An arginine on one of the target's helices is the most distinctive residue of this site, because it hydrogen-bonds to a stretch of binder backbone where a helix turns into a loop. The target is a putative pterin-4-alpha-carbinolamine dehydratase from Actinomycetota, and the design is an 89-residue minibinder. Structures and outcomes here are computed, not measured, with mutants compared by how their predicted interfaces score.

Target sequence: MHHFNSGWFNVNVTSVGEEENGGGTTLAGWAEDAAGLHRDFQFSDFTTAWRFMGLVATAAERTDHHPDWSNSYNQVSITLISHDVGKVTGRDRRLAALIDEIHHTVSVEDR

Starting binder: MDRLDLELAIMAIAREAVEQAPNEEMRRELLRVRRTAMFYLFTPGKSSEDLYKELKRMAKEEKNPNVKEVLEILASILKEYLEEQAAAQ

Backbone model:
Amino acid sequence: MHHFNSGWFNVNVTSVGEEENGGGTTLAGWAEDAAGLHRDFQFSDFTTAWRFMGLVATAAERTDHHPDWSNSYNQVSITLISHDVGKVTGRDRRLAALIDEIHHTVSVEDR
Amino acid sequence: MDRLDLELAIMAIAREAVEQAPNEEMRRELLRVRRTAMFYLFTPGKSSEDLYKELKRMAKEEKNPNVKEVLEILASILKEYLEEQAAAQ
């Protein structure tokens, strides 16, 4: 994996969205149960929620991994699970992390 | 590296660059870089090769060496991905 360090900038790509299992590290904002990884998102208005959903939809299509989700006005509810194995997998956790990156970008730029 | 890893790496590096920017001028420039990355990664009809070309163009024109460095890092990750995809065809 990639680690980048300059005089002003330090990032380790392998730590993004990954959990060091068992030790209490979780994806912030996601709750896991037998039905999957769950998170609700709320936006300032429908237009922003719709833009977020469009970005996530494109990400899902390009990675061939699609959420179970719903939208009500400015709220988006997302559930991630690997239906082929009936449980949450690392692929679900990585997609959850990507969705969080998309959400952060949309939220910061709208402020 | 699969597509999901690529997208996550690009967005995370761009976010960290914005968050670690040493001043507001660089922060604004890096926000533009992040918006560009998001646009190309998540707009139907835009490919990873399209983003690679745009990042290289931006880097060539960039006058701030620190912003240029970020653009080149992002481009290098895309190049690596694109070469892997070509080899796996």
């Amino acid at each position: 994996m990639h680690h980048f360090n300059s005089g002003w900038f330090n990032v380790n790509v392998t730590s993004v969205g990954e959990e060091e299992n068992g030790g209490g590290t979780t994806l912030a904002g996601w709750a896991e149960d037998a039905a999957g990884l769950h998170r609700d998102f709320q936006f300032s208005d429908f237009t922003t929620a719709w833009r977020f959903m469009g970005l996530v939809a494109t990400a899902a299509e390009r990675t061939d991994h699609h959420p179970d989700w719903s939208n009500s006005y400015n709220q988006v509810s997302i559930t991630l699970i690997s239906h082929d194995v009936g449980k949450v997998t690392g692929r679900d956790r990585r997609l959850a992390a990507l969705i969080d990156e998309i959400h952060h970008t949309v939220s910061v730029e709208d402020r | 590296m699969d597509r999901l890893d690529l997208e996550l790496a690009i967005m995370a590096i761009a976010r960290e660059a914005v968050e670690q920017a040493p001043n507001e001028e660089m922060r604004r420039e890096l926000l533009r870089v992040r918006r560009t990355a998001m646009f190309y990664l998540f707009t139907p009809g835009k490919s990873s090769e399209d983003l690679y070309k745009e990042l290289k163009r931006m880097a060539k024109e960039e006058k701030n060496p620190n912003v240029k460095e970020v653009l080149e890092i992002l481009a290098s990750i895309l190049k690596e991905y694109l070469e892997e995809q070509a080899a796996a065809q």

That arginine is target Arg62. Binder helix 1 lies along the target helix bearing Arg94, Leu98 and Glu101, while helix 2 sets binder Phe42 against target Leu55, Ala59 and Ile102. Binder helices 1, 2 and 4 also gather around the target's N-terminal aromatics, Phe4, Trp8 and Phe9. Each mutant is made from the working design, meaning the best so far.

Ala9→Ile, in helix 1, scores below the starting design and is dropped. The alanine only grazes target Val13, whereas isoleucine rests against both His2 and Val13. Binder Ile13 loses its own contact with Val13, so the larger side chain may be displacing a neighbour.

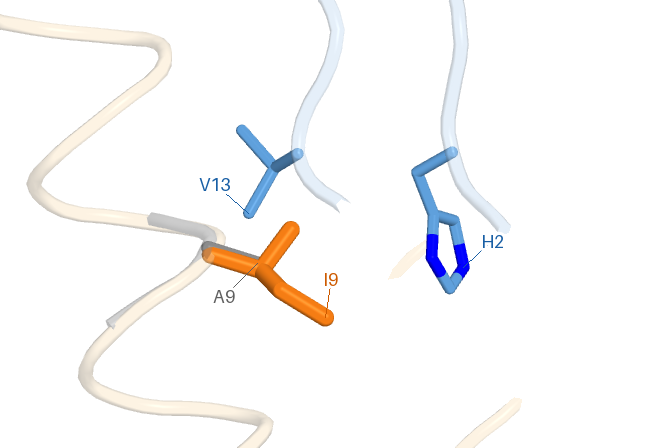
Ala9→Ile, with the old side chain in gray, the new one in orange, and target His2 and Val13 in blue. Each close-up shows one of several predicted models, with close polar atoms joined by dashes; the text follows the consensus of the predictions, so the two can differ.

Phe42→Leu, at the end of helix 2, scores level with the working design and is not kept. Leucine retains target Leu55, Thr58, Ala59 and Ile102 but misses Leu98, and binder Tyr40 loses its backbone hydrogen bond to target Arg62. New packing elsewhere, including binder Met38 against target Ile102, may compensate.

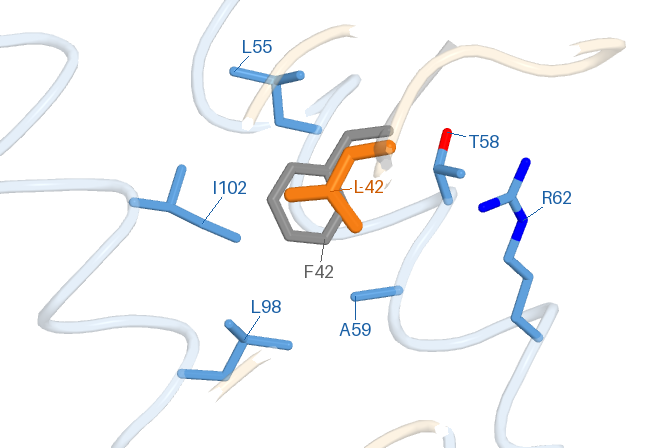
Phe42→Leu among target Leu55, Thr58, Ala59, Arg62, Leu98 and Ile102.

Glu19→Thr, in helix 1, makes no real difference, so glutamate stays. It only brushes target His104, and threonine finds no lasting partner, which suggests a position at the edge of the interface.

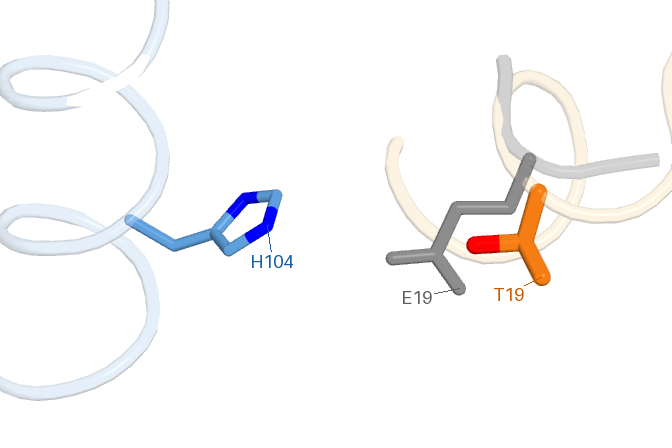
Glu19→Thr near target His104.

Arg15→Tyr/Glu80→Tyr scores far below the working design. In helix 1, binder Arg15 lies against target His104 and forms a salt bridge with Glu101; in helix 4, binder Glu80 hydrogen-bonds to target His2. The mutant cannot be placed reliably on the target, so its contacts are unknown. Losing the charge pair is a plausible cause, but neither mutation is tested alone.

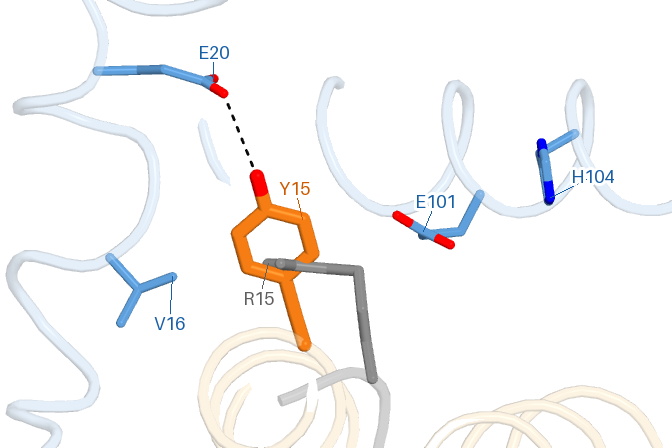
Arg15→Tyr with target Val16, Glu20, Glu101 and His104.

With Ala21→Thr/Met38→Leu/Asn66→Ser, the score holds about steady and the working design stands. Binder loop residue 21 still skims target Trp8, Leu38 in helix 2 covers target Leu55 and Thr105 as methionine does, and Ser66 in helix 4 preserves the hydrogen bond and packing with Trp8. Each replacement seems able to do the old job.

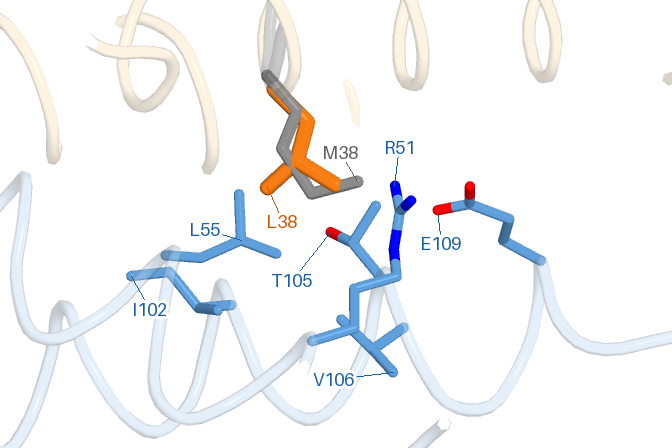
Met38→Leu with nearby target residues, including Leu55, Ile102 and Thr105.

Ile13→Trp/Phe42→Leu comes in below the working design. In helix 1, tryptophan keeps isoleucine's contacts with target Phe4, Phe9 and Val13 and adds Val11, while binder Leu42 again misses target Leu98. Since Phe42→Leu alone is neutral, the tryptophan is the likely cost, at least in this pairing. Its bulk may fit poorly, though the contacts do not show how.

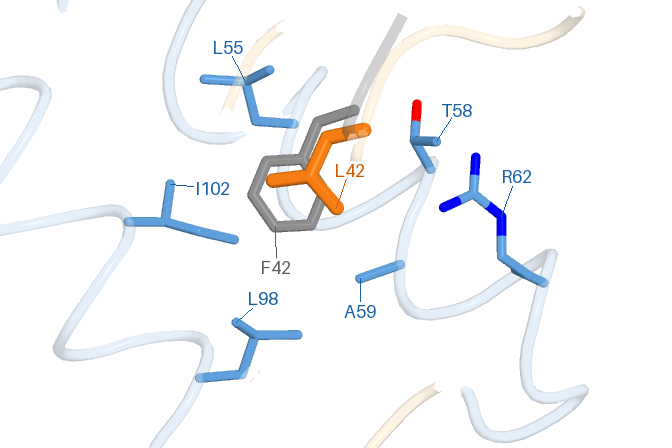
Phe42→Leu beside target Leu55, Thr58, Ala59, Arg62, Leu98 and Ile102.

Ala12→Thr, in helix 1, scores above the working design and is carried forward. Both side chains make only glancing contact with target Glu101. Threonine adds a hydroxyl and a methyl group near the interface, but the contacts do not explain the gain.

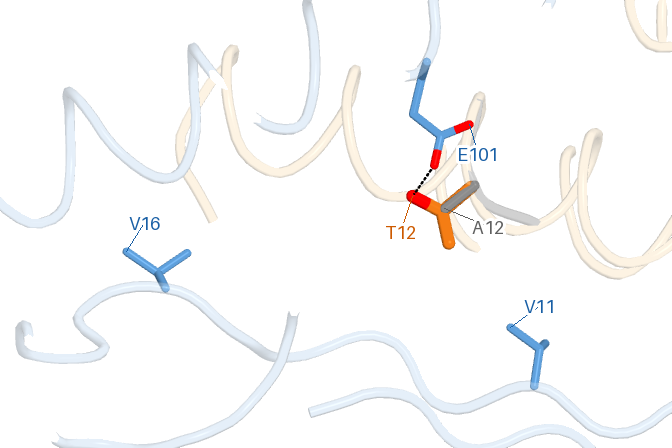
Ala12→Thr with target Val11, Val16 and Glu101.

Arg3→Gln/Glu16→Val, both in helix 1, scores above the Thr12 design and becomes the working design. Binder Arg3 presses against target Arg62 and Thr63, bringing positive charges together; neutral glutamine just brushes Arg62. Binder Val16 keeps target Val11 and adds Phe9, which binder Gln20 stops touching. Relief of repulsion and a better hydrophobic match are both reasonable explanations, and this mutant cannot separate them.

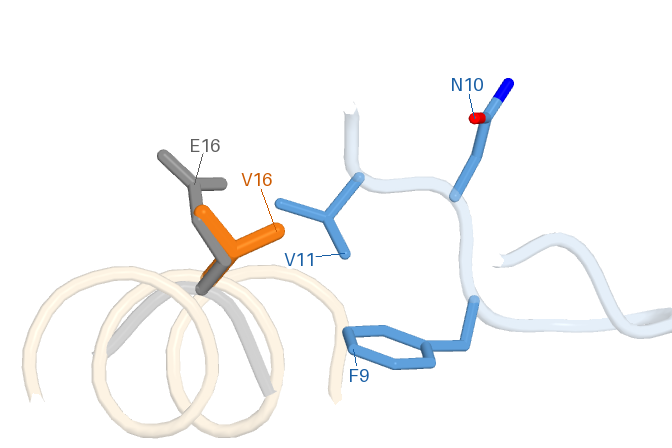
Glu16→Val next to target Phe9, Asn10 and Val11.

Asp5→Ser/Gln20→Phe/Met38→His lands far below the working design. In helix 1, Ser5 turns a salt bridge with target Arg94 into a hydrogen bond, and Phe20 gives up the bond to the backbone of target Asn10 without finding another partner. In helix 2, His38 keeps target Thr105 but loses the hydrophobic Leu55 and Val106. Any of these changes could contribute.

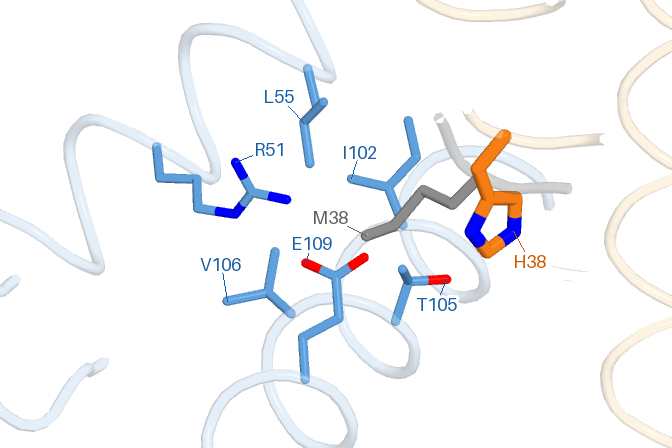
Met38→His with surrounding target residues, including Leu55, Thr105 and Val106.

Leu8→Pro/Glu69→Asp/Val70→Ile scores far below the working design, with no trustworthy placement on the target. Before mutation, binder Leu8 sits on target Ala97 and Leu98. In helix 4, Glu69 hydrogen-bonds to target Ser6 and Val70 touches target Trp8 and Phe9. Proline inside helix 1 is the natural suspect, since it lacks the backbone NH a helix needs, but its effect is not isolated.

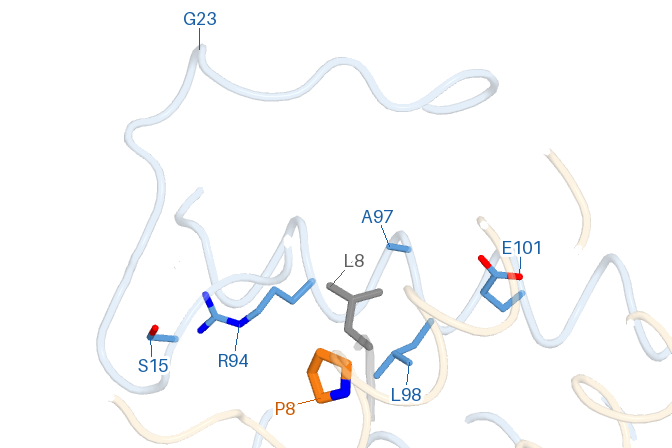
Leu8→Pro with target residues including Arg94, Ala97, Leu98 and Glu101.

Thr43→Val/Pro44→Ser, in the loop after helix 2, scores below the working design. The backbone hydrogen bonds from binder residues 43 and 46 to target Arg62 disappear. Valine merely grazes target Leu55, and serine loses proline's light touch on target Thr58 and Arg62. The pair may reshape the loop so that its backbone meets the arginine less well.

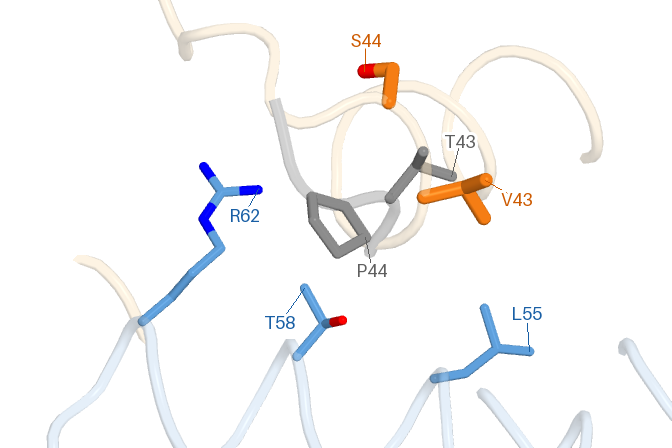
Thr43→Val/Pro44→Ser near target Leu55, Thr58 and Arg62.

Ala9→Ile, tried again on the current background, scores about even with the working design and is not adopted. Alanine here touches target Val16, while isoleucine touches target Val13 instead, and binder Met1 also leaves target Val16. The same mutation costs something in the starting design, so its effect appears to depend on the surrounding sequence.

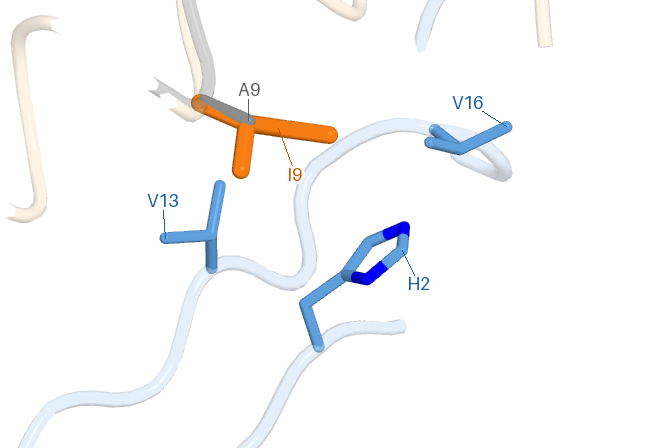
Ala9→Ile with target His2, Val13 and Val16.

Arg34→Ser/Pro44→Leu roughly ties with the working design, which stays. In helix 2, Arg34 packs against and hydrogen-bonds to target His104 and Thr105, whereas serine scarcely reaches Thr105. In the loop, Leu44 settles on target Thr58 more fully than proline does. Either the arginine's contacts are worth little, or new packing offsets their loss.

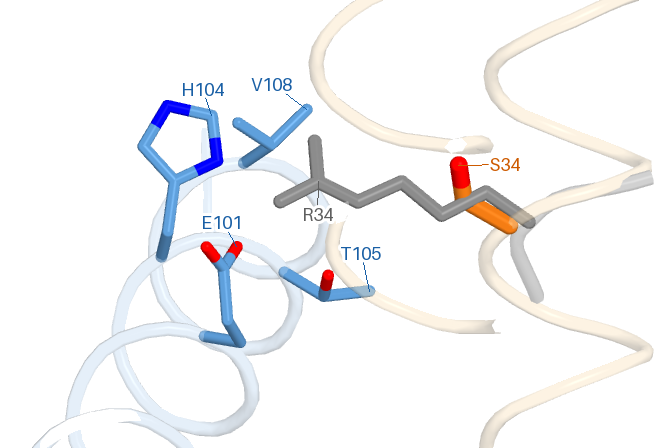
Arg34→Ser with target Glu101, His104, Thr105 and Val108.

For Leu8→Thr/Ser76→Met, the score falls far below that of the working design. Threonine only skims target Ala97 and Leu98, where leucine is well seated. In helix 4, Met76 reaches target Phe4, whereas serine has no steady partner. Position 8 is the likelier cause, as threonine is shorter, more polar and less suited to a helix, although the methionine cannot be cleared.

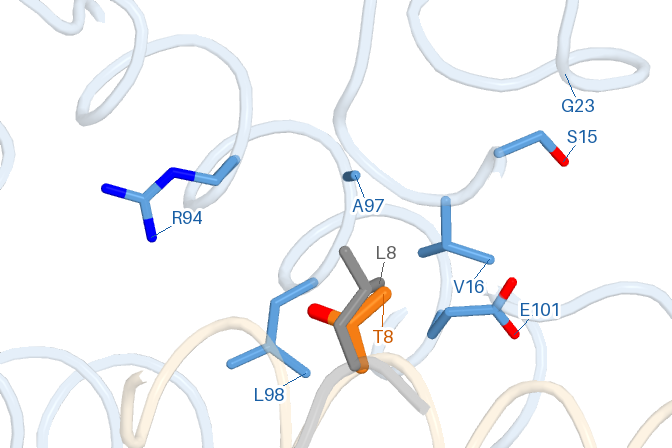
Leu8→Thr with target residues including Val16, Arg94, Ala97 and Leu98.

Gln20→Asn/Pro22→Lys, at the end of helix 1 and in the following loop, scores on a par with the working design and is set aside. The shorter Asn20 exchanges the hydrogen bond to the backbone of target Asn10 for packing against Trp8 and Phe9. Binder Lys22 touches target Trp8 as proline does. It looks like an even trade.

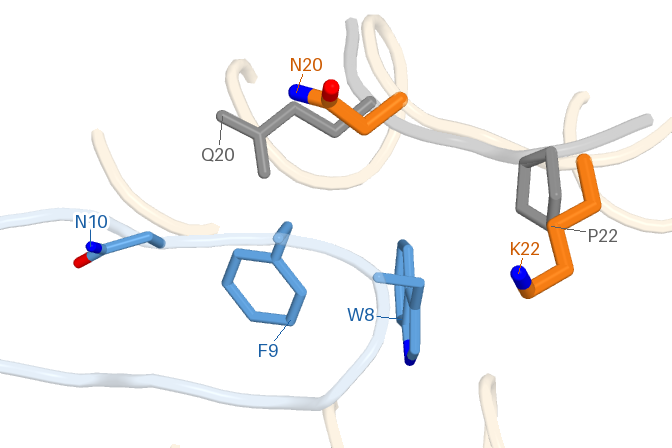
Gln20→Asn/Pro22→Lys beside target Trp8, Phe9 and Asn10.

Ala17→Ile/Pro22→Met/Ile73→Met leaves the score essentially unchanged and is not retained. In helix 1, Ile17 extends from target Phe9 to Trp8 and Val11, but binder Val16 loses Phe9. Met22 in the loop keeps target Trp8, and Met73 in helix 4 keeps target Phe4 and Phe9. Extra bulk here may mostly redistribute packing.

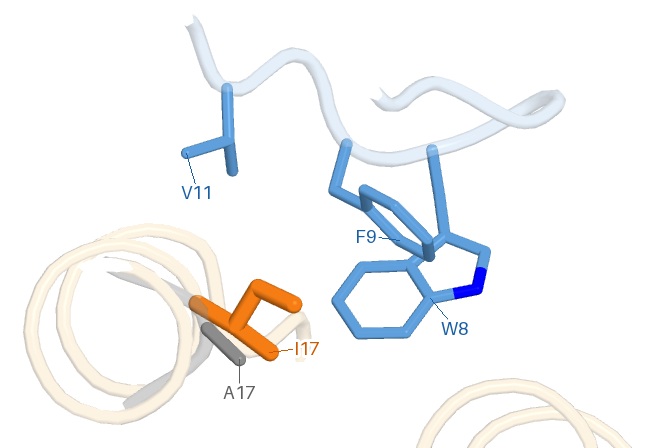
Ala17→Ile with target Trp8, Phe9 and Val11.

Gln3→Glu/Leu8→Ile/Phe42→Ile scores far below the working design and yields no dependable model of the complex. Binder Gln3 lies near target Arg62, where a negative charge would seem reasonable. Binder Leu8 and Phe42 both rest on the hydrophobic patch around target Leu98, and isoleucine, which branches close to the backbone, may fit either position poorly. The individual effects remain unresolved.

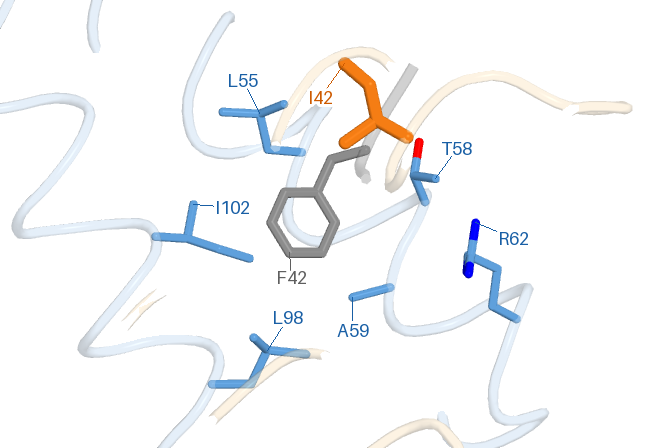
Phe42→Ile among target Leu55, Thr58, Ala59, Arg62, Leu98 and Ile102.

Ala9→Ile/Met38→Val/Ser48→Asn scores above the working design, and all three mutations are carried forward. Ile9 exchanges target Val16 for His2 and Val13. Binder Val38 keeps target Leu55 and Thr105 but loses Val106, and residue 48 in helix 3 has no steady contact either way. Elsewhere, binder Gln3, Leu8 and Met11 gain target Thr63, Arg94 and Leu98 respectively, while binder Phe42 loses Leu98. Helix 1 may be seated better, but no single mutation can take the credit.

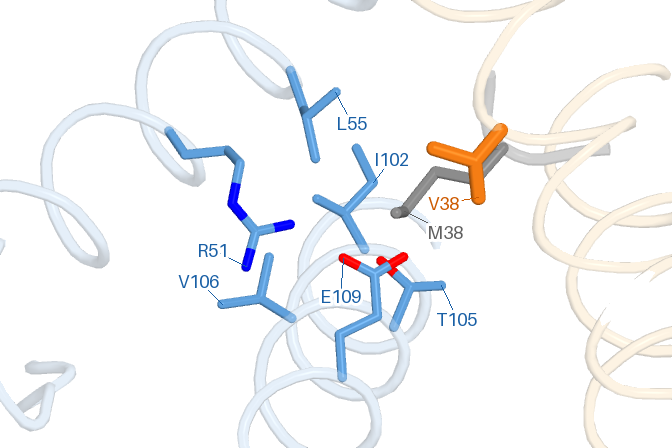
Met38→Val with target residues including Leu55, Thr105 and Val106.

Leu31→Val/Thr43→His scores below the new working design and is discarded. In helix 2, Val31 brushes target Glu109, where leucine has no lasting contact. In the loop, His43 replaces a faint touch on target Thr58 with a backbone hydrogen bond to Arg62, while binder Met11 loses target Leu98. That loss, or valine's weaker helix preference, could matter, but the contacts give no clear explanation.

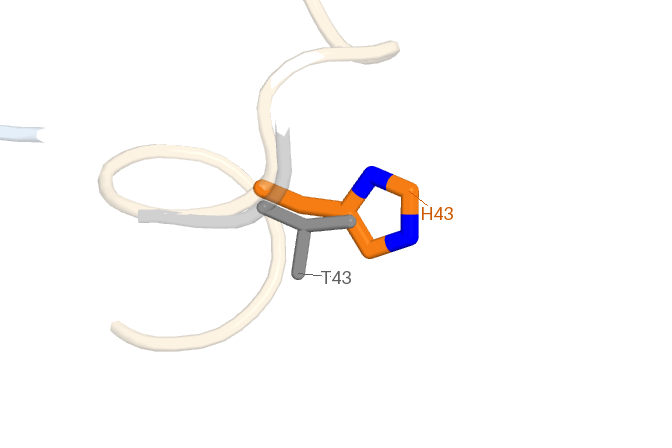
Thr43→His, with no target residue close enough to be drawn.

The best design overall is Arg3→Gln/Ala9→Ile/Ala12→Thr/Glu16→Val/Met38→Val/Ser48→Asn. It scores far above the start, and its interface is predicted with confidence.

Final binder: MDQLDLELIIMTIARVAVEQAPNEEMRRELLRVRRTAVFYLFTPGKSNEDLYKELKRMAKEEKNPNVKEVLEILASILKEYLEEQAAAQ

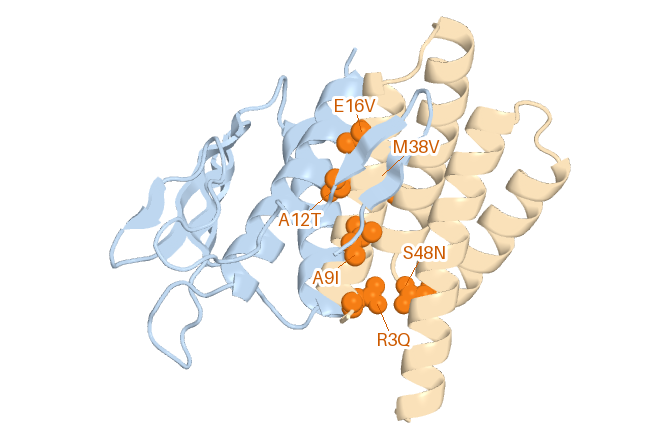
The whole final complex, with the target in pale blue, the binder in pale orange and the side chains that differ from the start as orange spheres.

The predictions favor a binder whose helix 1 covers target Leu98 with the nonpolar Leu4, Leu8 and Met11, flanked by complementary charges: binder Asp2 and Asp5 for target Arg94, and binder Arg15 for target Glu101. At binder position 42, phenylalanine or leucine suits the patch around target Leu55 and Ile102, and methionine, leucine or valine is accommodated at 38. The backbone of binder residues 40, 41 and 46 should stay available to target Arg62, with a neutral glutamine nearby at position 3.

Around the target's N-terminal segment, the models favor moderately sized hydrophobic side chains, namely binder Ile13, Val16, Val70, Ile73 and Ile77, with asparagine or serine at 66 to hydrogen-bond to target Trp8. Threonine is preferred to alanine at binder position 12, the only gain traced to a single mutation, while isoleucine at 9 depends on context.

The predictions argue against replacing binder Leu8, removing the charges at 5 and 15, putting tryptophan at 13 or histidine at 38, and changing Thr43. These warnings all come from combined mutants, so they mark likely risks whose individual effects on predicted binding remain uncertain.